Target, a YokE-like PH domain-containing protein from Actinomycetes: MPVPRPLRERCREFLGIDGEIRYIFPALAFGGGAGFIFVVTDDQVAVISTGAMSRGTPRSVWGSYPRGTRIGPVETGVGASFEFGGAVFELDDEYVPVVNAADAEIFARDSLPRDPLPDL

Starting design, a 65-residue minibinder: MSRYERKREKNLRSLRRARRRLRELMQSDDPDYAENYRYLRAQIYFYRKYIAEYDDLIALERAAA

This is the structural model for those sequences.
Amino acid sequence: MPVPRPLRERCREFLGIDGEIRYIFPALAFGGGAGFIFVVTDDQVAVISTGAMSRGTPRSVWGSYPRGTRIGPVETGVGASFEFGGAVFELDDEYVPVVNAADAEIFARDSLPRDPLPDL
Amino acid sequence: MSRYERKREKNLRSLRRARRRLRELMQSDDPDYAENYRYLRAQIYFYRKYIAEYDDLIALERAAA
Repeated sequence: MPVPRPLRERCREFLGIDGEIRYIFPALAFGGGAGFIFVVTDDQVAVISTGAMSRGTPRSVWGSYPRGTRIGPVETGVGASFEFGGAVFELDDEYVPVVNAADAEIFARDSLPRDPLPDL
Repeated sequence: MSRYERKREKNLRSLRRARRRLRELMQSDDPDYAENYRYLRAQIYFYRKYIAEYDDLIALERAAA
């Protein structure tokens, strides 16, 4: 499921973002204890900590990186994981395409569809 | 069933779900249409790409057996 609108808007307010959130996905620290939300805009990749007890409540900015920062690759062996900012994160499989799309906008723009998929 | 065959089947189930959700979105008045569309478009595009990659790997596996 896409990140729910209430969570998306809490993140927008927390970060003070005026513009579009292009991609947003939840992640966990490796081992599953601490929650994070990655927010991708035209300008930045912001990583919000939600802590161990609530995955819907922004608590602090763990890091903020230029939009051109690669997020992947996502390793999909036993589960989905990626290394970012010196840490390893776990990701639900449903968000792997989100990470790949975010990176493709910067590093492989020609490979993304420009319009709706024709066989929908 | 090989590891690649299992991964392919998982991606195919995910693709079918994403396509169903996109059809539902297109029939809705969702105020988050643009964001939800972008999410589902990414899923459909990459799940199809992953399935094609697993098909290639499965073919190589079978040729090597």

The target's site includes a basic patch (Arg5, Arg8, Arg12), a largely nonpolar surface (Met1, Pro2, Tyr95, Pro97, Val98) beside acidic Asp93 and Glu94, and a tail running from Ser111 to Leu120. The binder meets it mainly through helix 2, with further contacts from helix 1 and the connecting loop. All structures and outcomes here are computed predictions, and none comes from an assay. Every mutation is in the binder, and each trial starts from and is compared with the best design so far.

## Trial 1: position 35

What does reversing a charge in helix 2, Glu35→Lys, do?

Result: The variant ranks far lower and is dropped. Glu35 lies against target Arg8, whereas the lysine variant cannot be placed reliably. Repulsion from the basic patch is a likely cause.

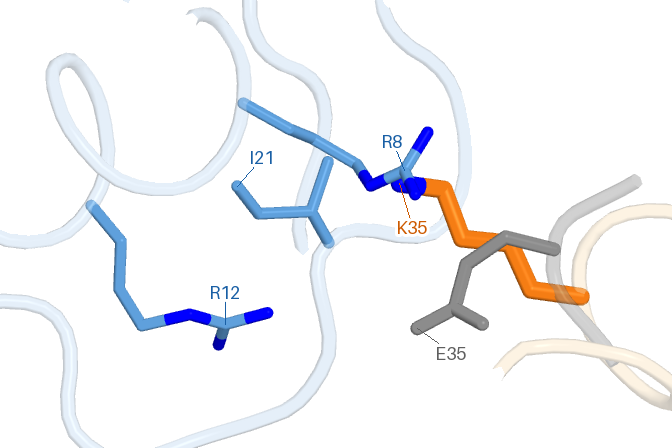
Glu35→Lys laid onto the earlier pose, with the old side chain gray, the new one orange, and target Arg8, Arg12 and Ile21 blue. These views use one predicted model apiece and draw its polar contacts as dashes; the description keeps to bonds found in a majority of the models.

## Trial 2: positions 39 and 46

How do Tyr39→His and Phe46→Tyr, both in helix 2, fare?

Result: The calculation favors the pair, which is carried forward. His39 keeps tyrosine's packing against target Met1, Pro2, Tyr95 and Val98, without its hydrogen bonds. Tyr46 trades contact with target Leu112 for a hydrogen bond to the Asn100 backbone. Binder Glu35 also gains a salt bridge to target Arg12 and a hydrogen bond to the Ile21 backbone. Either mutation could be responsible.

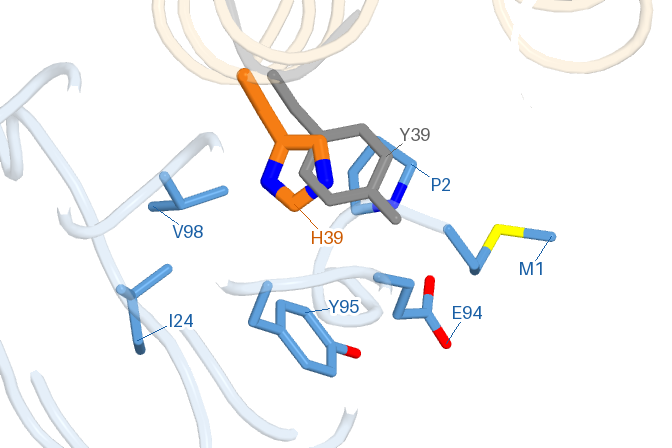
Tyr39→His with target Met1, Pro2, Glu94, Tyr95 and Val98.

## Trial 3: positions 39 and 46

What if those rings become aliphatic, through His39→Val and Tyr46→Leu?

Result: This design ranks much lower, so both rings stay. They cover the target's nonpolar surface, and without them no dependable binding arrangement emerges. The smaller side chains may underfill that surface.

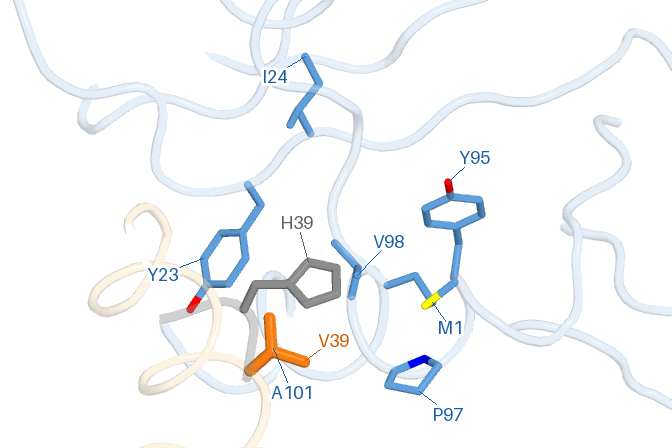
His39→Val with target Met1, Tyr95 and Val98.

## Trial 4: position 19

Does Arg19→Lys in helix 1 matter?

Result: The ranking hardly moves, and Arg19 stays. Arginine rests against target Leu117 and Leu120, while lysine only grazes the tail, suggesting that this packing contributes little.

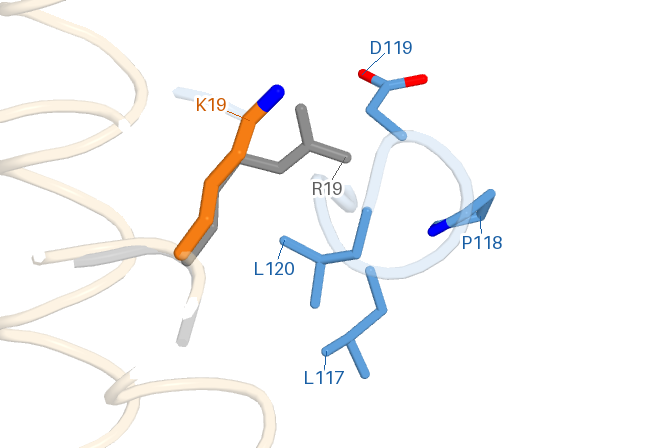
Arg19→Lys with target Leu117 through Leu120.

## Trial 5: positions 42 and 45

What follows from Ala42→Tyr with Tyr45→Leu in helix 2?

Result: The pair is strongly disfavored and discarded. Ala42 sits just within reach of target Pro97 and Ala101, and Tyr45 hydrogen-bonds to the target's Ser111 backbone and lies against Leu112 and Pro113. The variant has no reliable placement, perhaps through crowding at 42, lost contacts at 45, or both.

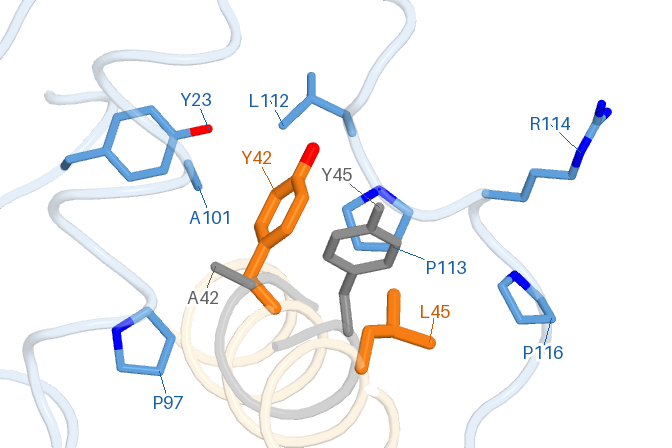
Ala42→Tyr and Tyr45→Leu with target Pro97, Ala101, Leu112 and Pro113.

## Trial 6: position 21

How does the charge reversal Arg21→Glu in helix 1 rank?

Result: It ranks about level and is not adopted. Both side chains touch target Met1, a contact that seems indifferent to charge.

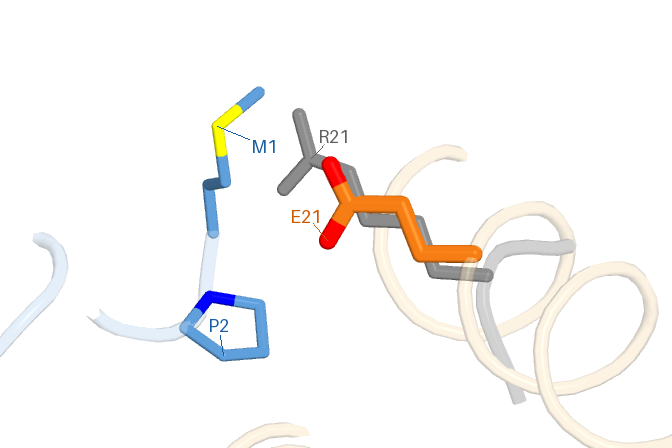
Arg21→Glu with target Met1 and Pro2.

## Trial 7: positions 37 and 39

What happens with Tyr37→Ala and His39→Ser in helix 2?

Result: The design ranks far lower, and neither is kept. Ala37 loses target Pro116, and Ser39 retains only a glancing contact with target Val98. The binder shifts, breaking its Asp32 salt bridge to target Arg8 and its Tyr46 hydrogen bond to target Asn100. One or both lost rings probably help seat the helix.

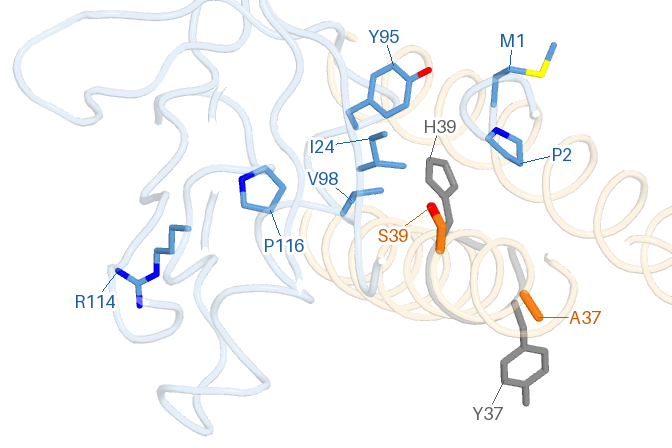
Tyr37→Ala and His39→Ser with target Met1, Val98 and Pro116.

## Trial 8: position 40

What is the effect of Leu40→Val in helix 2?

Result: Valine is disfavored, so leucine remains. Leucine packs against target Pro2, which the shorter valine scarcely reaches, but this small contact change does not clearly explain the outcome.

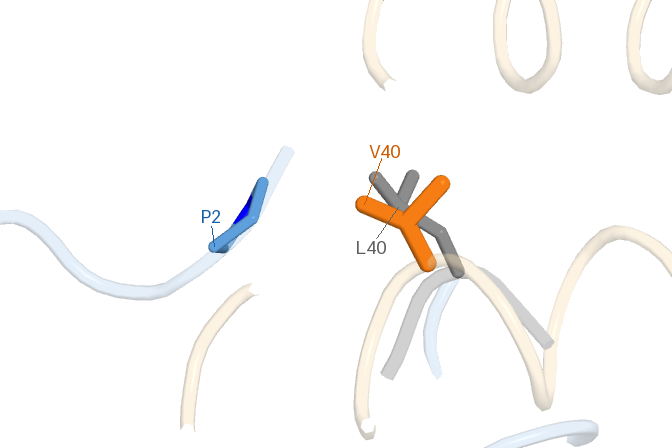
Leu40→Val with target Pro2.

## Trial 9: position 35

How does Glu35→Asp, with the same charge on a shorter chain, compare?

Result: Aspartate ranks lower and is set aside. It keeps the salt bridge to target Arg8, loses the links to target Arg12 and Ile21, and sits near the target's acidic Glu20. Reach appears to matter along with charge.

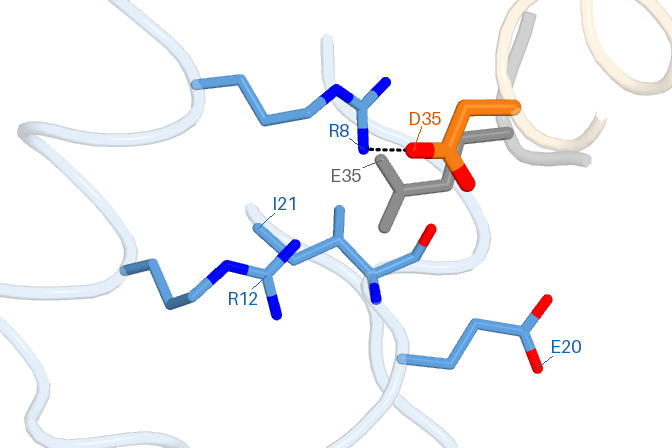
Glu35→Asp with target Arg8, Arg12, Glu20 and Ile21.

## Trial 10: positions 19 and 39

What does combining Arg19→Lys with His39→Phe do?

Result: The calculation disfavors the combination, which is dropped. Lys19 alone makes little difference, pointing to Phe39. It touches the same target residues as histidine, but binder Glu35 loses its links to target Arg12 and Ile21. The larger ring may seat the helix differently.

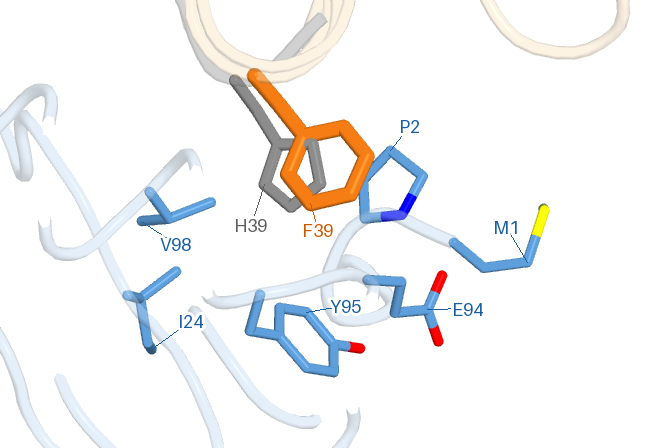
His39→Phe with target Met1, Pro2, Tyr95 and Val98.

## Trial 11: positions 23 and 40

Where do Arg23→Met in helix 1 and Leu40→Pro in helix 2 leave the design?

Result: Its rank is essentially unchanged, and neither is retained. Position 23 makes no lasting target contact either way. Pro40 loses target Pro2, while binder Ala42 gains packing against target Pro97. Proline usually strains a helix, and the contacts do not explain why it is tolerated here when valine is not.

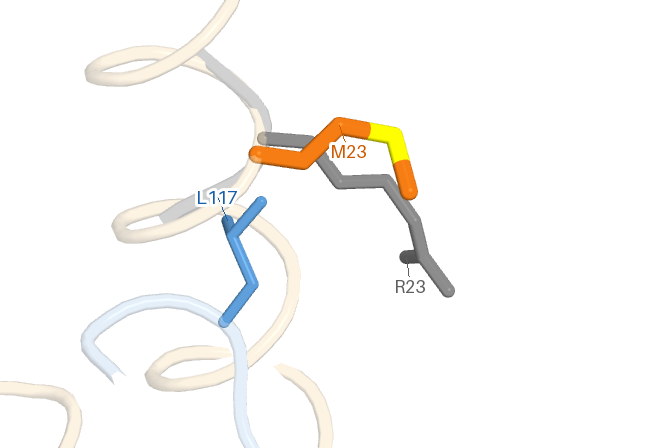
Arg23→Met with target Leu117.

## Trial 12: position 47

What comes of removing a hydroxyl in helix 2, with Tyr47→Phe?

Result: Phenylalanine ranks higher and is carried forward. The ring keeps target Pro97 and adds Glu94, while binder Lys7 gains a hydrogen bond to the target's Gly77 backbone. A wholly nonpolar ring may settle more easily here.

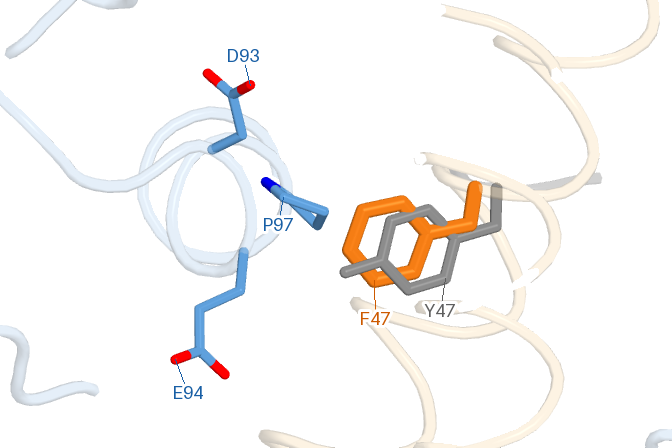
Tyr47→Phe with target Asp93, Glu94 and Pro97.

## Trial 13: position 34

And adding a hydroxyl early in helix 2, with Ala34→Ser?

Result: Serine is favored and joins the best design so far. Alanine has no persistent target contact, and serine only brushes target Glu20. A polar group may suit this charged edge, though the contacts explain little.

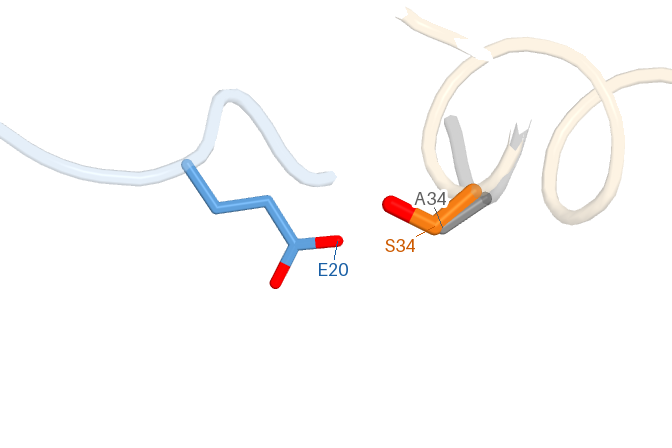
Ala34→Ser with target Glu20.

## Trial 14: positions 14 and 19

How do Ser14→Leu and Arg19→Lys in helix 1 fare?

Result: Together they rank higher, and both are kept. Leu14 lies against target Asp93 and Glu94, where serine has no steady contact, while Lys19 gives up target Leu120. Since Lys19 alone changes little in an earlier design, leucine's added packing is the likelier cause.

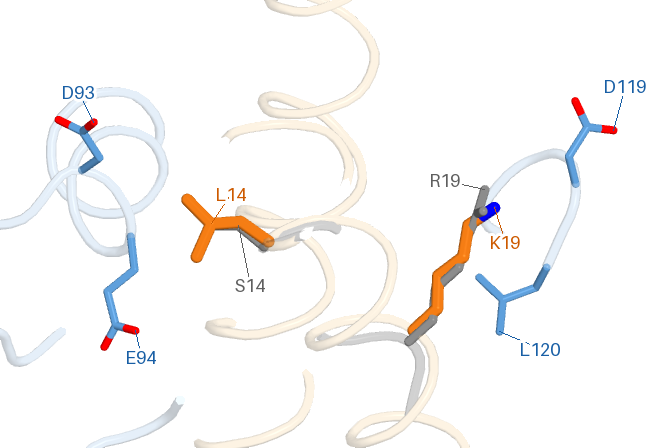
Ser14→Leu and Arg19→Lys with target Asp93, Glu94, Asp119 and Leu120.

## Trial 15: position 38

What does Arg38→Gln in helix 2 do?

Result: The mutation ranks lower, and Arg38 stays. Arginine forms a salt bridge with target Glu20, despite lying near target Arg22. Glutamine instead hydrogen-bonds to target Tyr23 and Glu105, which apparently does not make up for the lost charge pair.

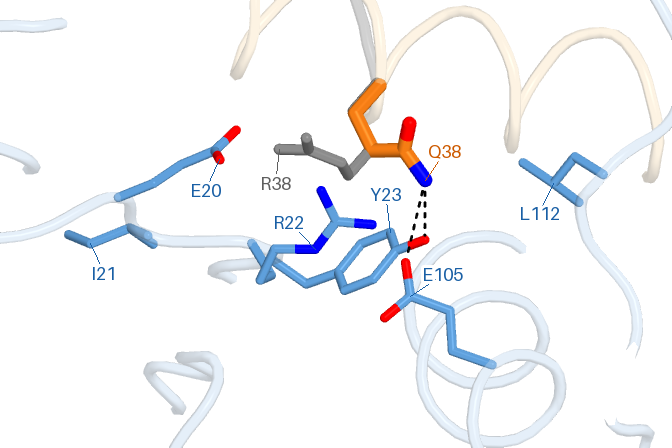
Arg38→Gln with target Glu20, Arg22, Tyr23 and Glu105.

## Trial 16: position 48

How does Arg48→Lys in helix 2 compare?

Result: The two rank about equally, so arginine remains. A hydrogen bond to the target's Pro118 backbone gives way to a salt bridge with its Asp119, seemingly an even exchange.

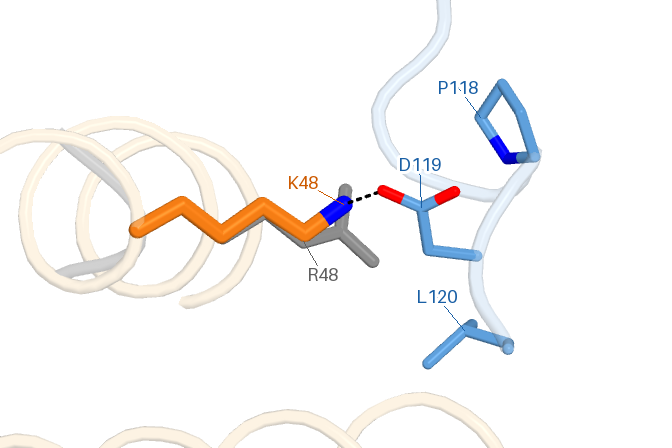
Arg48→Lys with target Pro118, Asp119 and Leu120.

## Trial 17: positions 39 and 46

What happens with His39→Phe and Tyr46→Phe?

Result: The pair is disfavored and left behind. Phe39 keeps the packing but cannot make the hydrogen bond that His39 now forms with the target's Met1 backbone. Phe46 adds contact with target Leu112. Trial 10 suggests that Phe39 contributes to the drop, while Phe46's own effect is unresolved.

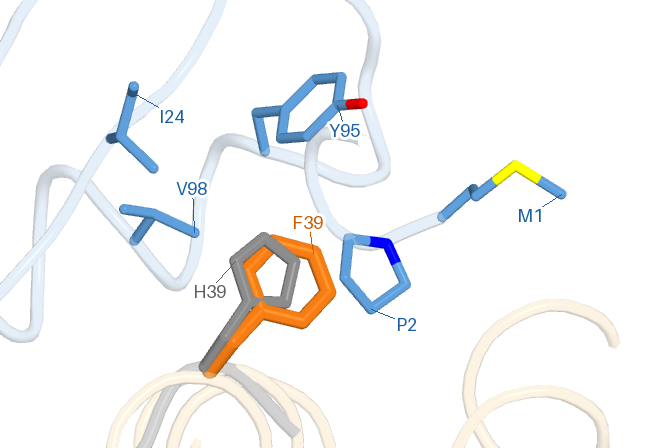
His39→Phe with target Met1, Pro2, Tyr95 and Val98.

## Trial 18: positions 22 and 32

What about Leu22→Ile in helix 1 with Asp32→Leu in the loop?

Result: The calculation shows no clear preference, and neither is adopted. Ile22 packs more closely against target Leu120. Leu32 still touches target Arg5 but loses the salt bridges to it and Arg8. Those bridges may be dispensable, or the new packing may offset their loss.

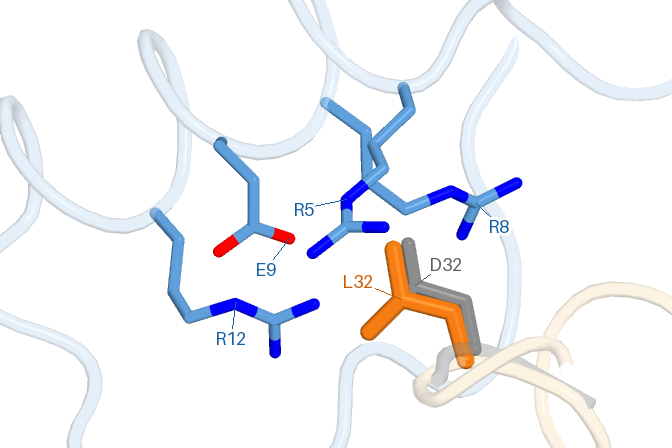
Asp32→Leu with target Arg5, Arg8, Glu9 and Arg12.

## The overall best design

The design from trial 14 ranks far higher than the start and has a confidently predicted interface. It carries Ser14→Leu, Arg19→Lys, Ala34→Ser, Tyr39→His, Phe46→Tyr and Tyr47→Phe.

Final sequence: MSRYERKREKNLRLLRRAKRRLRELMQSDDPDYSENYRHLRAQIYYFRKYIAEYDDLIALERAAA

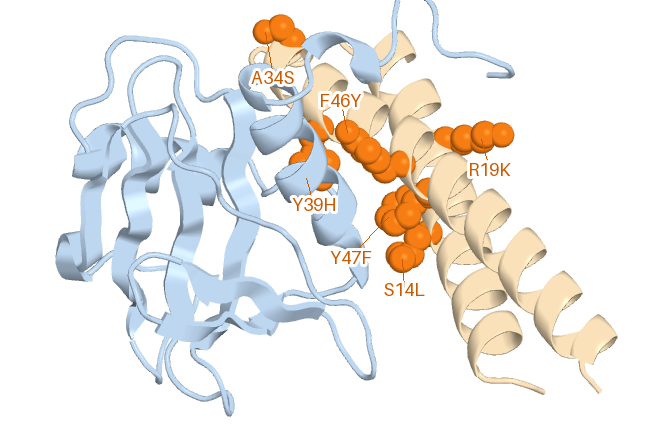
The final complex, with the target pale blue, the binder pale orange and side chains that differ from the start as orange spheres.

The predictions favor an interface carried by binder helix 2. At its charged end, they prefer Glu35, long enough to bridge target Arg8 and Arg12, with positive Arg38 and small, polar Ser34 near target Glu20. Over the nonpolar surface, they favor the compact, polar ring of His39 against target Met1, Pro2, Tyr95 and Val98, with aromatic Tyr46 and Phe47 on target Pro97. Binder Leu14 appears to extend that packing from helix 1, while positions 19, 21 and 48 tolerate the mutations tried.

The calculation disfavors a positive or shortened side chain at binder position 35, glutamine at 38, phenylalanine at 39 and valine at 40. It strongly disfavors removing the ring at 39 together with that at 37 or 46, and enlarging Ala42 while removing the ring at 45.